A minibinder against glycine cleavage system H protein

The binder covered a patch of the ecdysozoan glycine cleavage system H protein where valine and tyrosine side chains lay beside glutamates, mostly on strands and an adjoining loop. All structures were computed, as was every verdict on whether a change helped or hurt binding; nothing was measured.

Target sequence: MDTYRVFRMMFLARLSSLSSVVLASSQRRYTKKHEWISVEDKVGIVGISEYALLGDIVYVELPEPDTELKAGDTAAAVESVKAASDVYSPVSGIVTARNTELEDKPALINKSCYEKGWIYKMTVKEPSELEELMDENAYKAFVKKEEEASH

Starting binder sequence: SQEEARLAQMAEIQEQIDETEALKKVELEKIFKYMDSDPKVVKNAKKQVKAYLKILKYLREQYQILDDAQ

Computed backbone of the complex, before any changes:
Amino acid sequence: MDTYRVFRMMFLARLSSLSSVVLASSQRRYTKKHEWISVEDKVGIVGISEYALLGDIVYVELPEPDTELKAGDTAAAVESVKAASDVYSPVSGIVTARNTELEDKPALINKSCYEKGWIYKMTVKEPSELEELMDENAYKAFVKKEEEASH
Amino acid sequence: SQEEARLAQMAEIQEQIDETEALKKVELEKIFKYMDSDPKVVKNAKKQVKAYLKILKYLREQYQILDDAQ
């Protein structure tokens, strides 16, 4: 097998892998309380959407690493001047990292909720729990329906 | 009575919760006001918010214990 064919096979495999990773990143799963989780390599990245917020976040209570969580447990909290909101874990697992940048820049949650504003990372102990969450399209429909019902 | 004492203690704890929430709000307002201008004020206010959150956790736990005891 010549070098060109091996390179093309590796490139196509890499492209397929990249496409899968991009789709996984864009396929966040959501709770009805506006938490989101994105899973890569059995690690879940957790945050909240803009629809969870009642103003600029000025303080974040981050979870400690190695904390064991069950789905629905309070994992973190966010504080604005107007309100506090708990962040409930979307799935069961163990906290592996927290976003320490939020200690200095809590407003990243407002400005970049899906990118720089992630809150913590965790193992995914029960992958079947992800199937109970809303995908992007279901979440968009849920938010639209909630907005129409609320006001 | 025991019920009257329980309810009185719960009311005292609720008053402490309310006072602590008000103090926390003052510090959150300092963070918001000075976040781009005075890092020393912000750092101290964050320490105070963290301390108040610990107090609130304790008070809310004590309230719940009494509420569950009825």

The 70-residue binder used two helices. On the first, K24 formed a salt bridge with target E79, while L28, E29, I31 and F32 together covered target V58, E79 and V81. On the second, K46, V49 and L53 gathered around target Y59. Each trial made replacements in the working design, the best design up to that point. Residues belong to the binder unless marked as the target's.

Trial 1. L28V shortened a leucine lying against target V58 and E79, and V49S replaced a valine resting on target Y59. The variant scored far below the starting design and could not be placed reliably on the target. Loss of nonpolar contact on both helices may have been responsible, but neither replacement was tested alone.

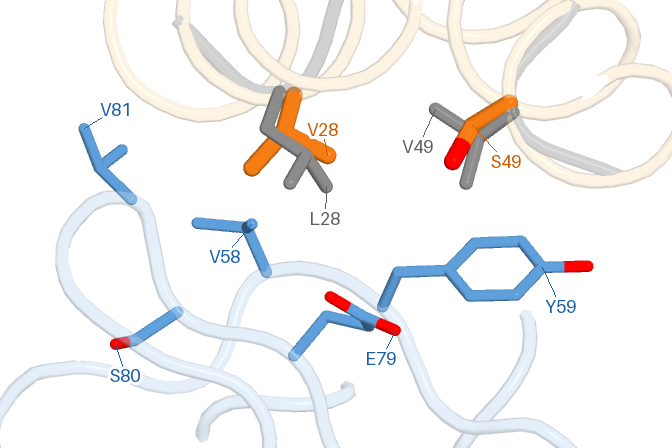
L28V and V49S overlaid on the earlier pose near target V58, Y59 and E79, with old side chains gray, new ones orange and target residues blue. The close-ups each come from a single predicted structure, whose polar contacts are dashed; the discussion ignores those that don't recur across predictions.

Trial 2. L28V was tried again, now with K25R at a lysine that only grazed target V81. Predicted binding was improved, and both replacements entered the working design. R25 formed a salt bridge with target E79 and hydrogen bonds to the backbone of target S80 and V81, while V28 kept only the contact with target E79. Elsewhere, I31 gained target Y59, K50 paired with target E61, and E29 left target V81. Arginine can donate several hydrogen bonds at once, which plausibly suited this acid and its neighbouring backbone.

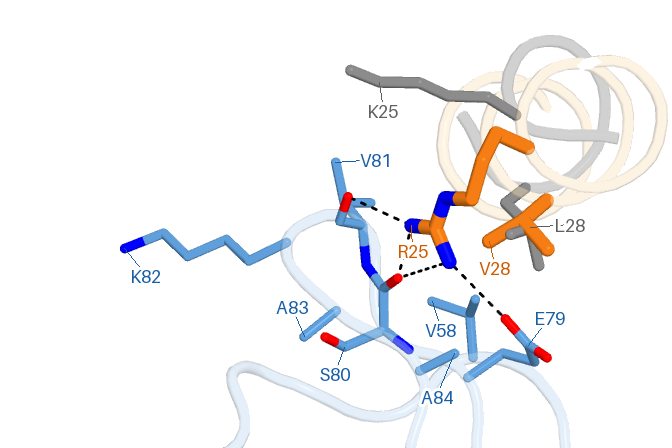
K25R and L28V beside target V58, E79, S80 and V81.

Trial 3. K24A and R25H replaced both salt-bridge partners of target E79, and V49L enlarged a side chain touching target Y59. The predicted effect was strongly negative, with no dependable binding mode. Alanine and a mostly neutral histidine probably left the glutamate without a compensating charge.

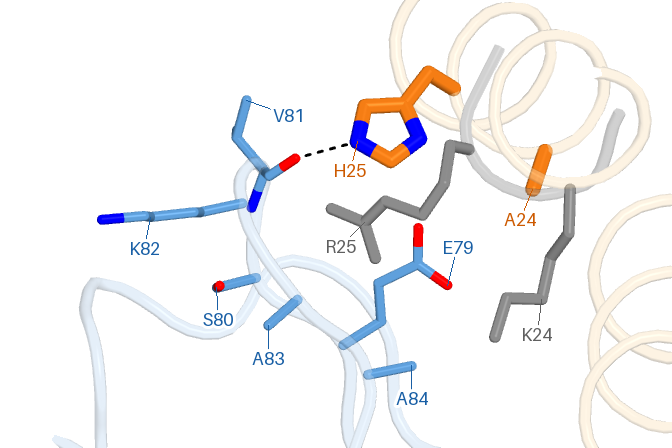
K24A and R25H near target E79, S80 and V81.

Trial 4. L53V shortened a leucine that now lay against target E61, while D36G and K57F changed residues with no lasting target contact. The modelled interaction got much weaker, and its geometry became uncertain. Valine has less reach than leucine and favors helices less, so it may have fitted poorly, although glycine could also have loosened the binder's loop.

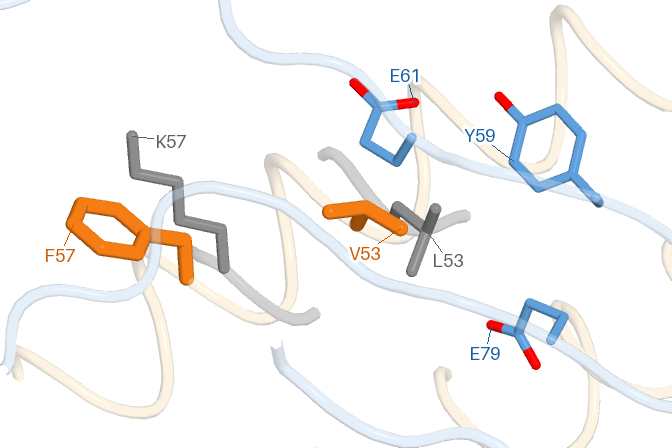
L53V and K57F with target Y59, E61 and E79.

Trial 5. F32A removed a ring that covered target V58 and V81, and Q9R and K57F altered positions outside the steady interface. This variant scored above the working design and replaced it. A32 only brushed the two valines, R9 and F57 made no persistent contact, and M35 in the loop settled onto target V58. Removing the ring may have let the methionine approach, though the gain could not be assigned to one replacement.

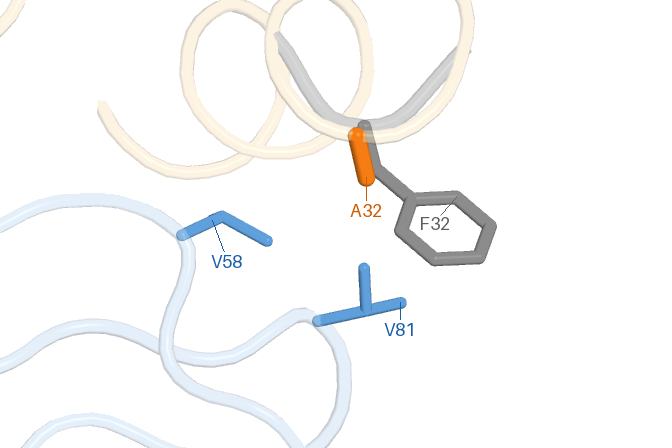
F32A opposite target V58 and V81.

Trial 6. V28E, M35E and K46E put glutamates at positions touching target E79, V58 and Y59, respectively; K46 also hydrogen-bonded to the backbone of target E103. Predicted binding was sharply reduced, and no trustworthy pose emerged. Likely causes were repulsion from an already acidic surface and the placing of a charge against valine.

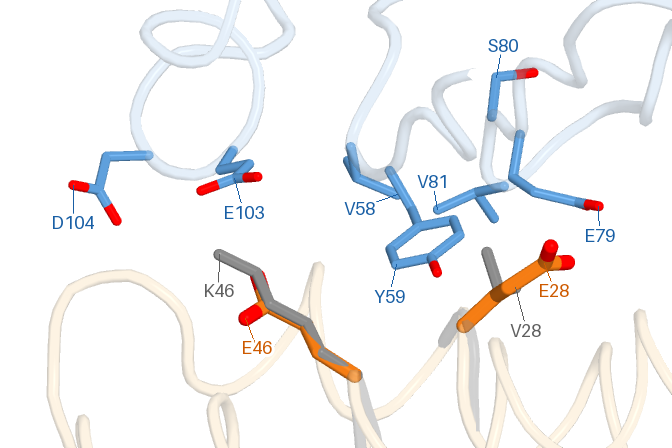
V28E and K46E overlaid on the earlier pose near target Y59, E79 and E103.

Trial 7. M35P, V49I and L53M exchanged the nonpolar residues meeting target V58, Y59 and E61, in that order. Together they were predicted to impair binding severely. The new contacts were unresolved, but proline restricts the backbone and may have drawn the loop away from target V58.

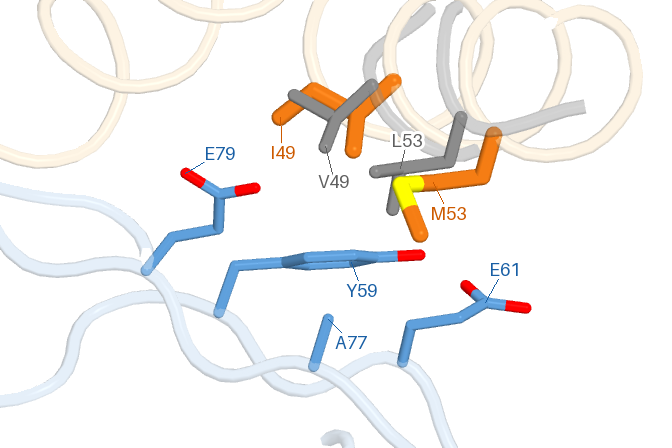
V49I and L53M beside target Y59, E61 and A77.

Trial 8. V28F and L53R enlarged the residues against target E79 and E61, and A32T changed the alanine skimming target V58 and V81. The variant scored far below the working design and had no well-defined placement. Arginine might have complemented the nearby acids, but crowding by the larger side chains may have outweighed any attraction.

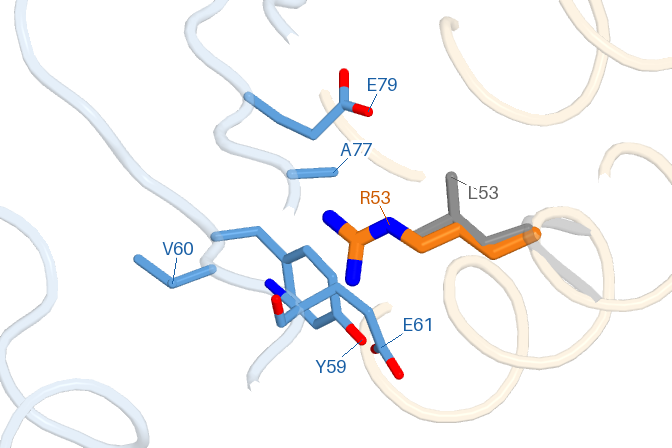
L53R overlaid on the earlier pose near target Y59, E61 and E79.

Trial 9. A32N put a polar group by target V58 and V81, K46V replaced the lysine spanning target Y59 and E103, and K50R changed the salt-bridge partner of target E61. The modelled interaction became far weaker, leaving the pose in doubt. Since K50R kept its charge, the other two replacements seemed likelier causes, though none was isolated.

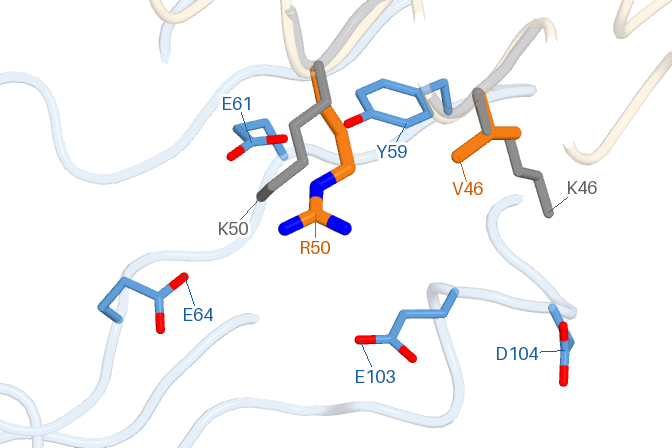
K46V and K50R overlaid on the earlier pose near target Y59, E61 and E103.

Trial 10. L53V again trimmed the leucine on target E61, this time with D67S at a position lacking steady contact. The predicted effect was strongly negative, and the binder could not be positioned with confidence. Taken with trial 4, this suggested that valine itself was a poor fit at position 53.

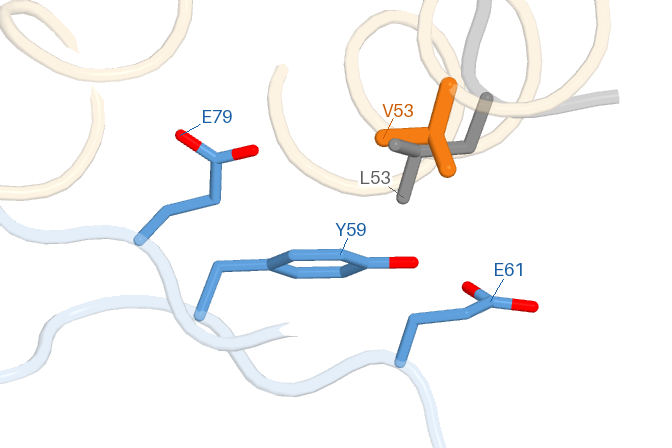
L53V facing target Y59, E61 and E79.

Trial 11. K24M and K50Q neutralized the lysines paired with target E79 and E61, and L53G removed the leucine side chain touching the latter. Predicted binding was greatly reduced, with no reliable complex. The lost charge pairs and the tendency of glycine to destabilize helices could each have contributed.

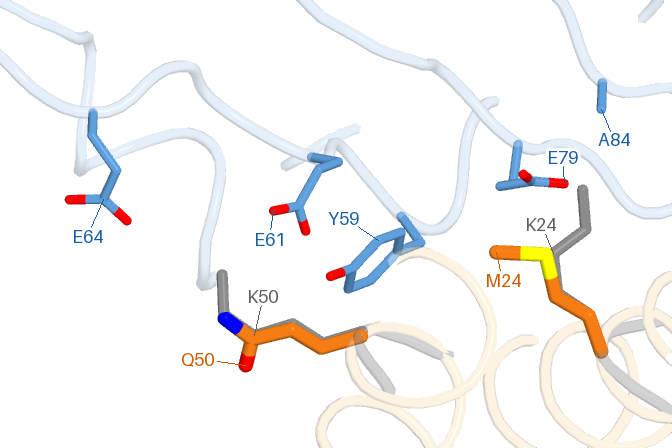
K24M and K50Q overlaid on the earlier pose near target E61 and E79.

Trial 12. K46H changed the lysine contacting target Y59 and E103, while K50N and L53F changed both partners of target E61. The variant scored far below the working design, and its contacts could not be established. Asparagine may have been too short to reach the glutamate, but its effect could not be separated from the others.

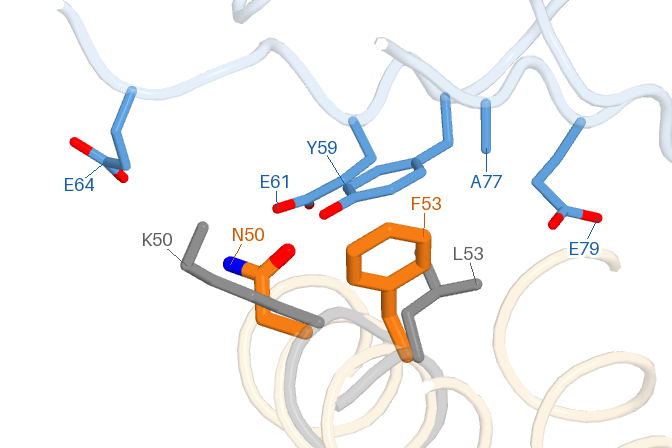
K50N and L53F overlaid on the earlier pose near target Y59, E61 and A77.

Trial 13. R25W replaced an arginine then hydrogen-bonded to the backbone of target V81, and I31M replaced an isoleucine lying across target V58 and Y59. The pair was predicted to impair binding greatly and yielded no convincing pose. Tryptophan probably could not reproduce arginine's polar contacts, and flexible methionine may have fitted less snugly.

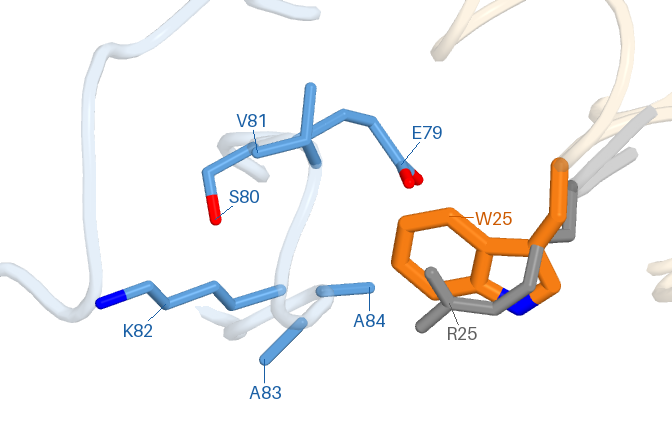
R25W alongside target E79, S80, V81 and K82.

Trial 14. K46E reversed the charge of the residue touching target Y59 and E103, and L53Y replaced the leucine on target E61. Predicted binding was essentially unchanged, so the working design stayed as it was. E46 still lay against target Y59 but lost the backbone hydrogen bond. Y53 spread over target Y59, E61, A77 and E79 and hydrogen-bonded to the last. Its broader contact may have offset a loss at position 46, or both replacements may have mattered little.

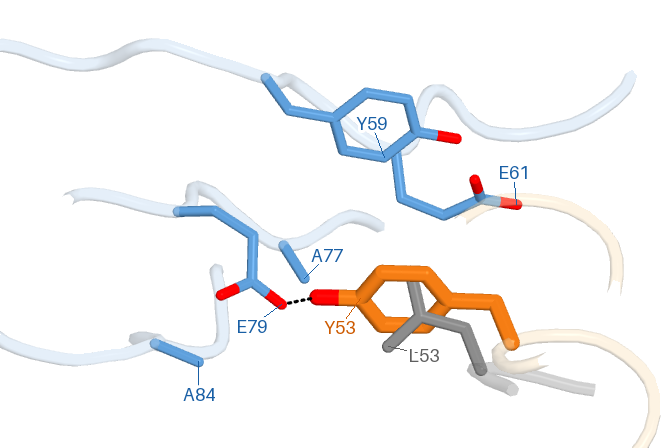
L53Y among target Y59, E61, A77 and E79.

Trial 15. R25K, V28L and A32F restored starting residues at positions that bonded to the backbone of target V81, touched target E79 and grazed target V58 and V81, respectively. The modelled interaction got much weaker, with no secure placement. Because R9 and F57 remained, this suggested that the earlier gains depended on these first-helix positions as a group.

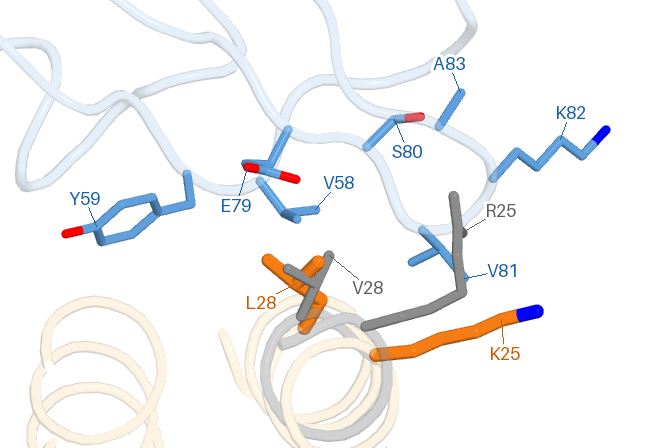
R25K and V28L near target V58, E79 and V81.

Trial 16. I31W and M35Y put large rings at two positions covering target V58, with I31 also touching target Y59, and L53K replaced the leucine against target E61. The predicted effect was strongly negative, and the binding mode was unclear. The rings may have overfilled the nonpolar patch, masking any benefit from lysine near the glutamate.

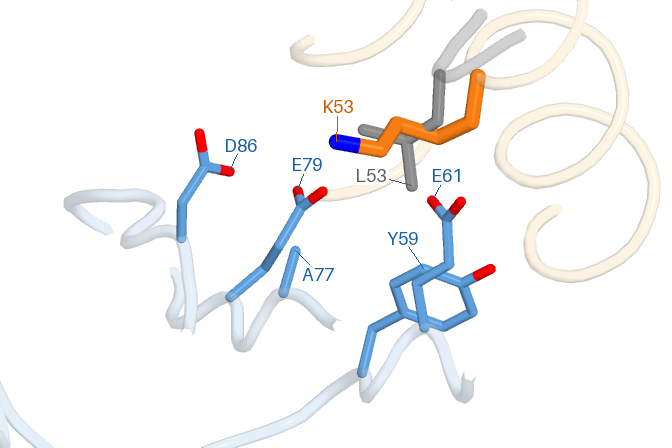
L53K with target Y59, E61, E79 and D86.

Trial 17. K50H replaced the lysine salt-bridged to target E61, while Q14L and R60K changed residues with no steady contact. Predicted binding was improved, and all three were carried forward. H50 both hydrogen-bonded to target E61 and lay against it, K60 formed a salt bridge with target D86, and L14 stayed out of the interface. The histidine's fit, the added charge pair or both could explain the gain.

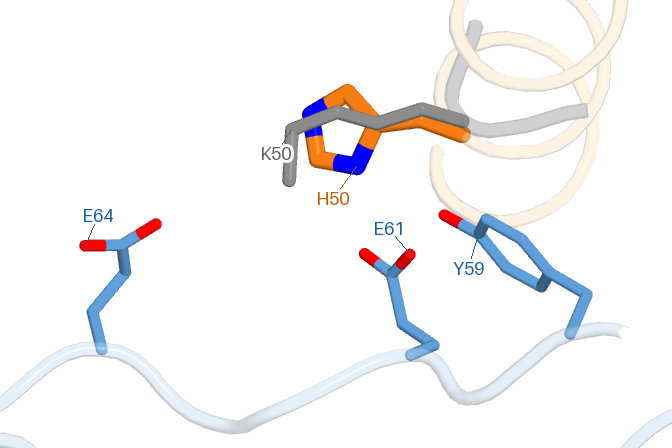
K50H beside target Y59, E61 and E64.

Trial 18. V28W enlarged the valine on target E79, A32I enlarged the alanine near target V58 and V81, and K46R replaced the lysine meeting target Y59 and E103. The variant scored far below the working design and gave no credible pose. As in trials 8 and 15, added bulk at positions 28 and 32 may have kept the first helix from seating.

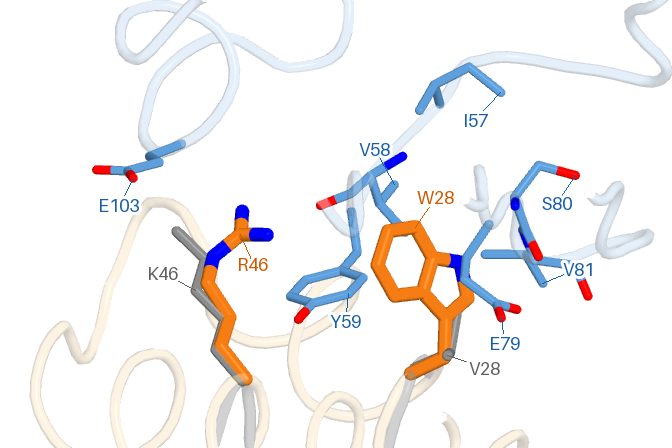
V28W and K46R overlaid on the earlier pose near target V58, Y59, E79 and E103.

The best design came from trial 17 and carried Q9R, Q14L, K25R, L28V, F32A, K50H, K57F and R60K. It scored far above the start, and its interface was predicted with confidence.

Final binder sequence: SQEEARLARMAEILEQIDETEALKRVEVEKIAKYMDSDPKVVKNAKKQVHAYLKILFYLKEQYQILDDAQ

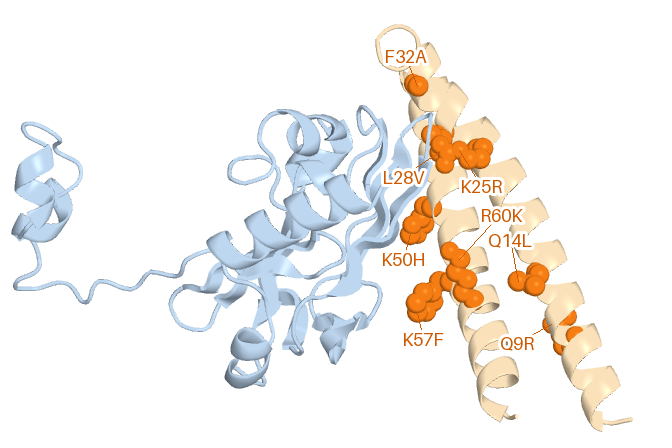
The whole final complex, with the target pale blue, the binder pale orange and side chains that differ from the start as orange spheres.

The predictions favored a compact nonpolar centre bordered by partners for the target's acids. At the centre, medium-sized I31, M35, V49 and L53 covered target V58, Y59 and A77. Around it, positively charged K24 and R25 engaged target E79, with the arginine also bonding to the backbone of target S80 and V81. H50 hydrogen-bonded to target E61, and K60 paired with target D86. K46 lay on target Y59 and reached the backbone of target E103, although glutamate was tolerated there alongside tyrosine at position 53.

The predictions also favored small side chains at positions 28 and 32. They disfavored variants that enlarged both, removed the partners of target E79, added several acids, or cut position 53 down to valine or glycine. Every trial combined replacements, so these preferences remained inferences from groups of changes.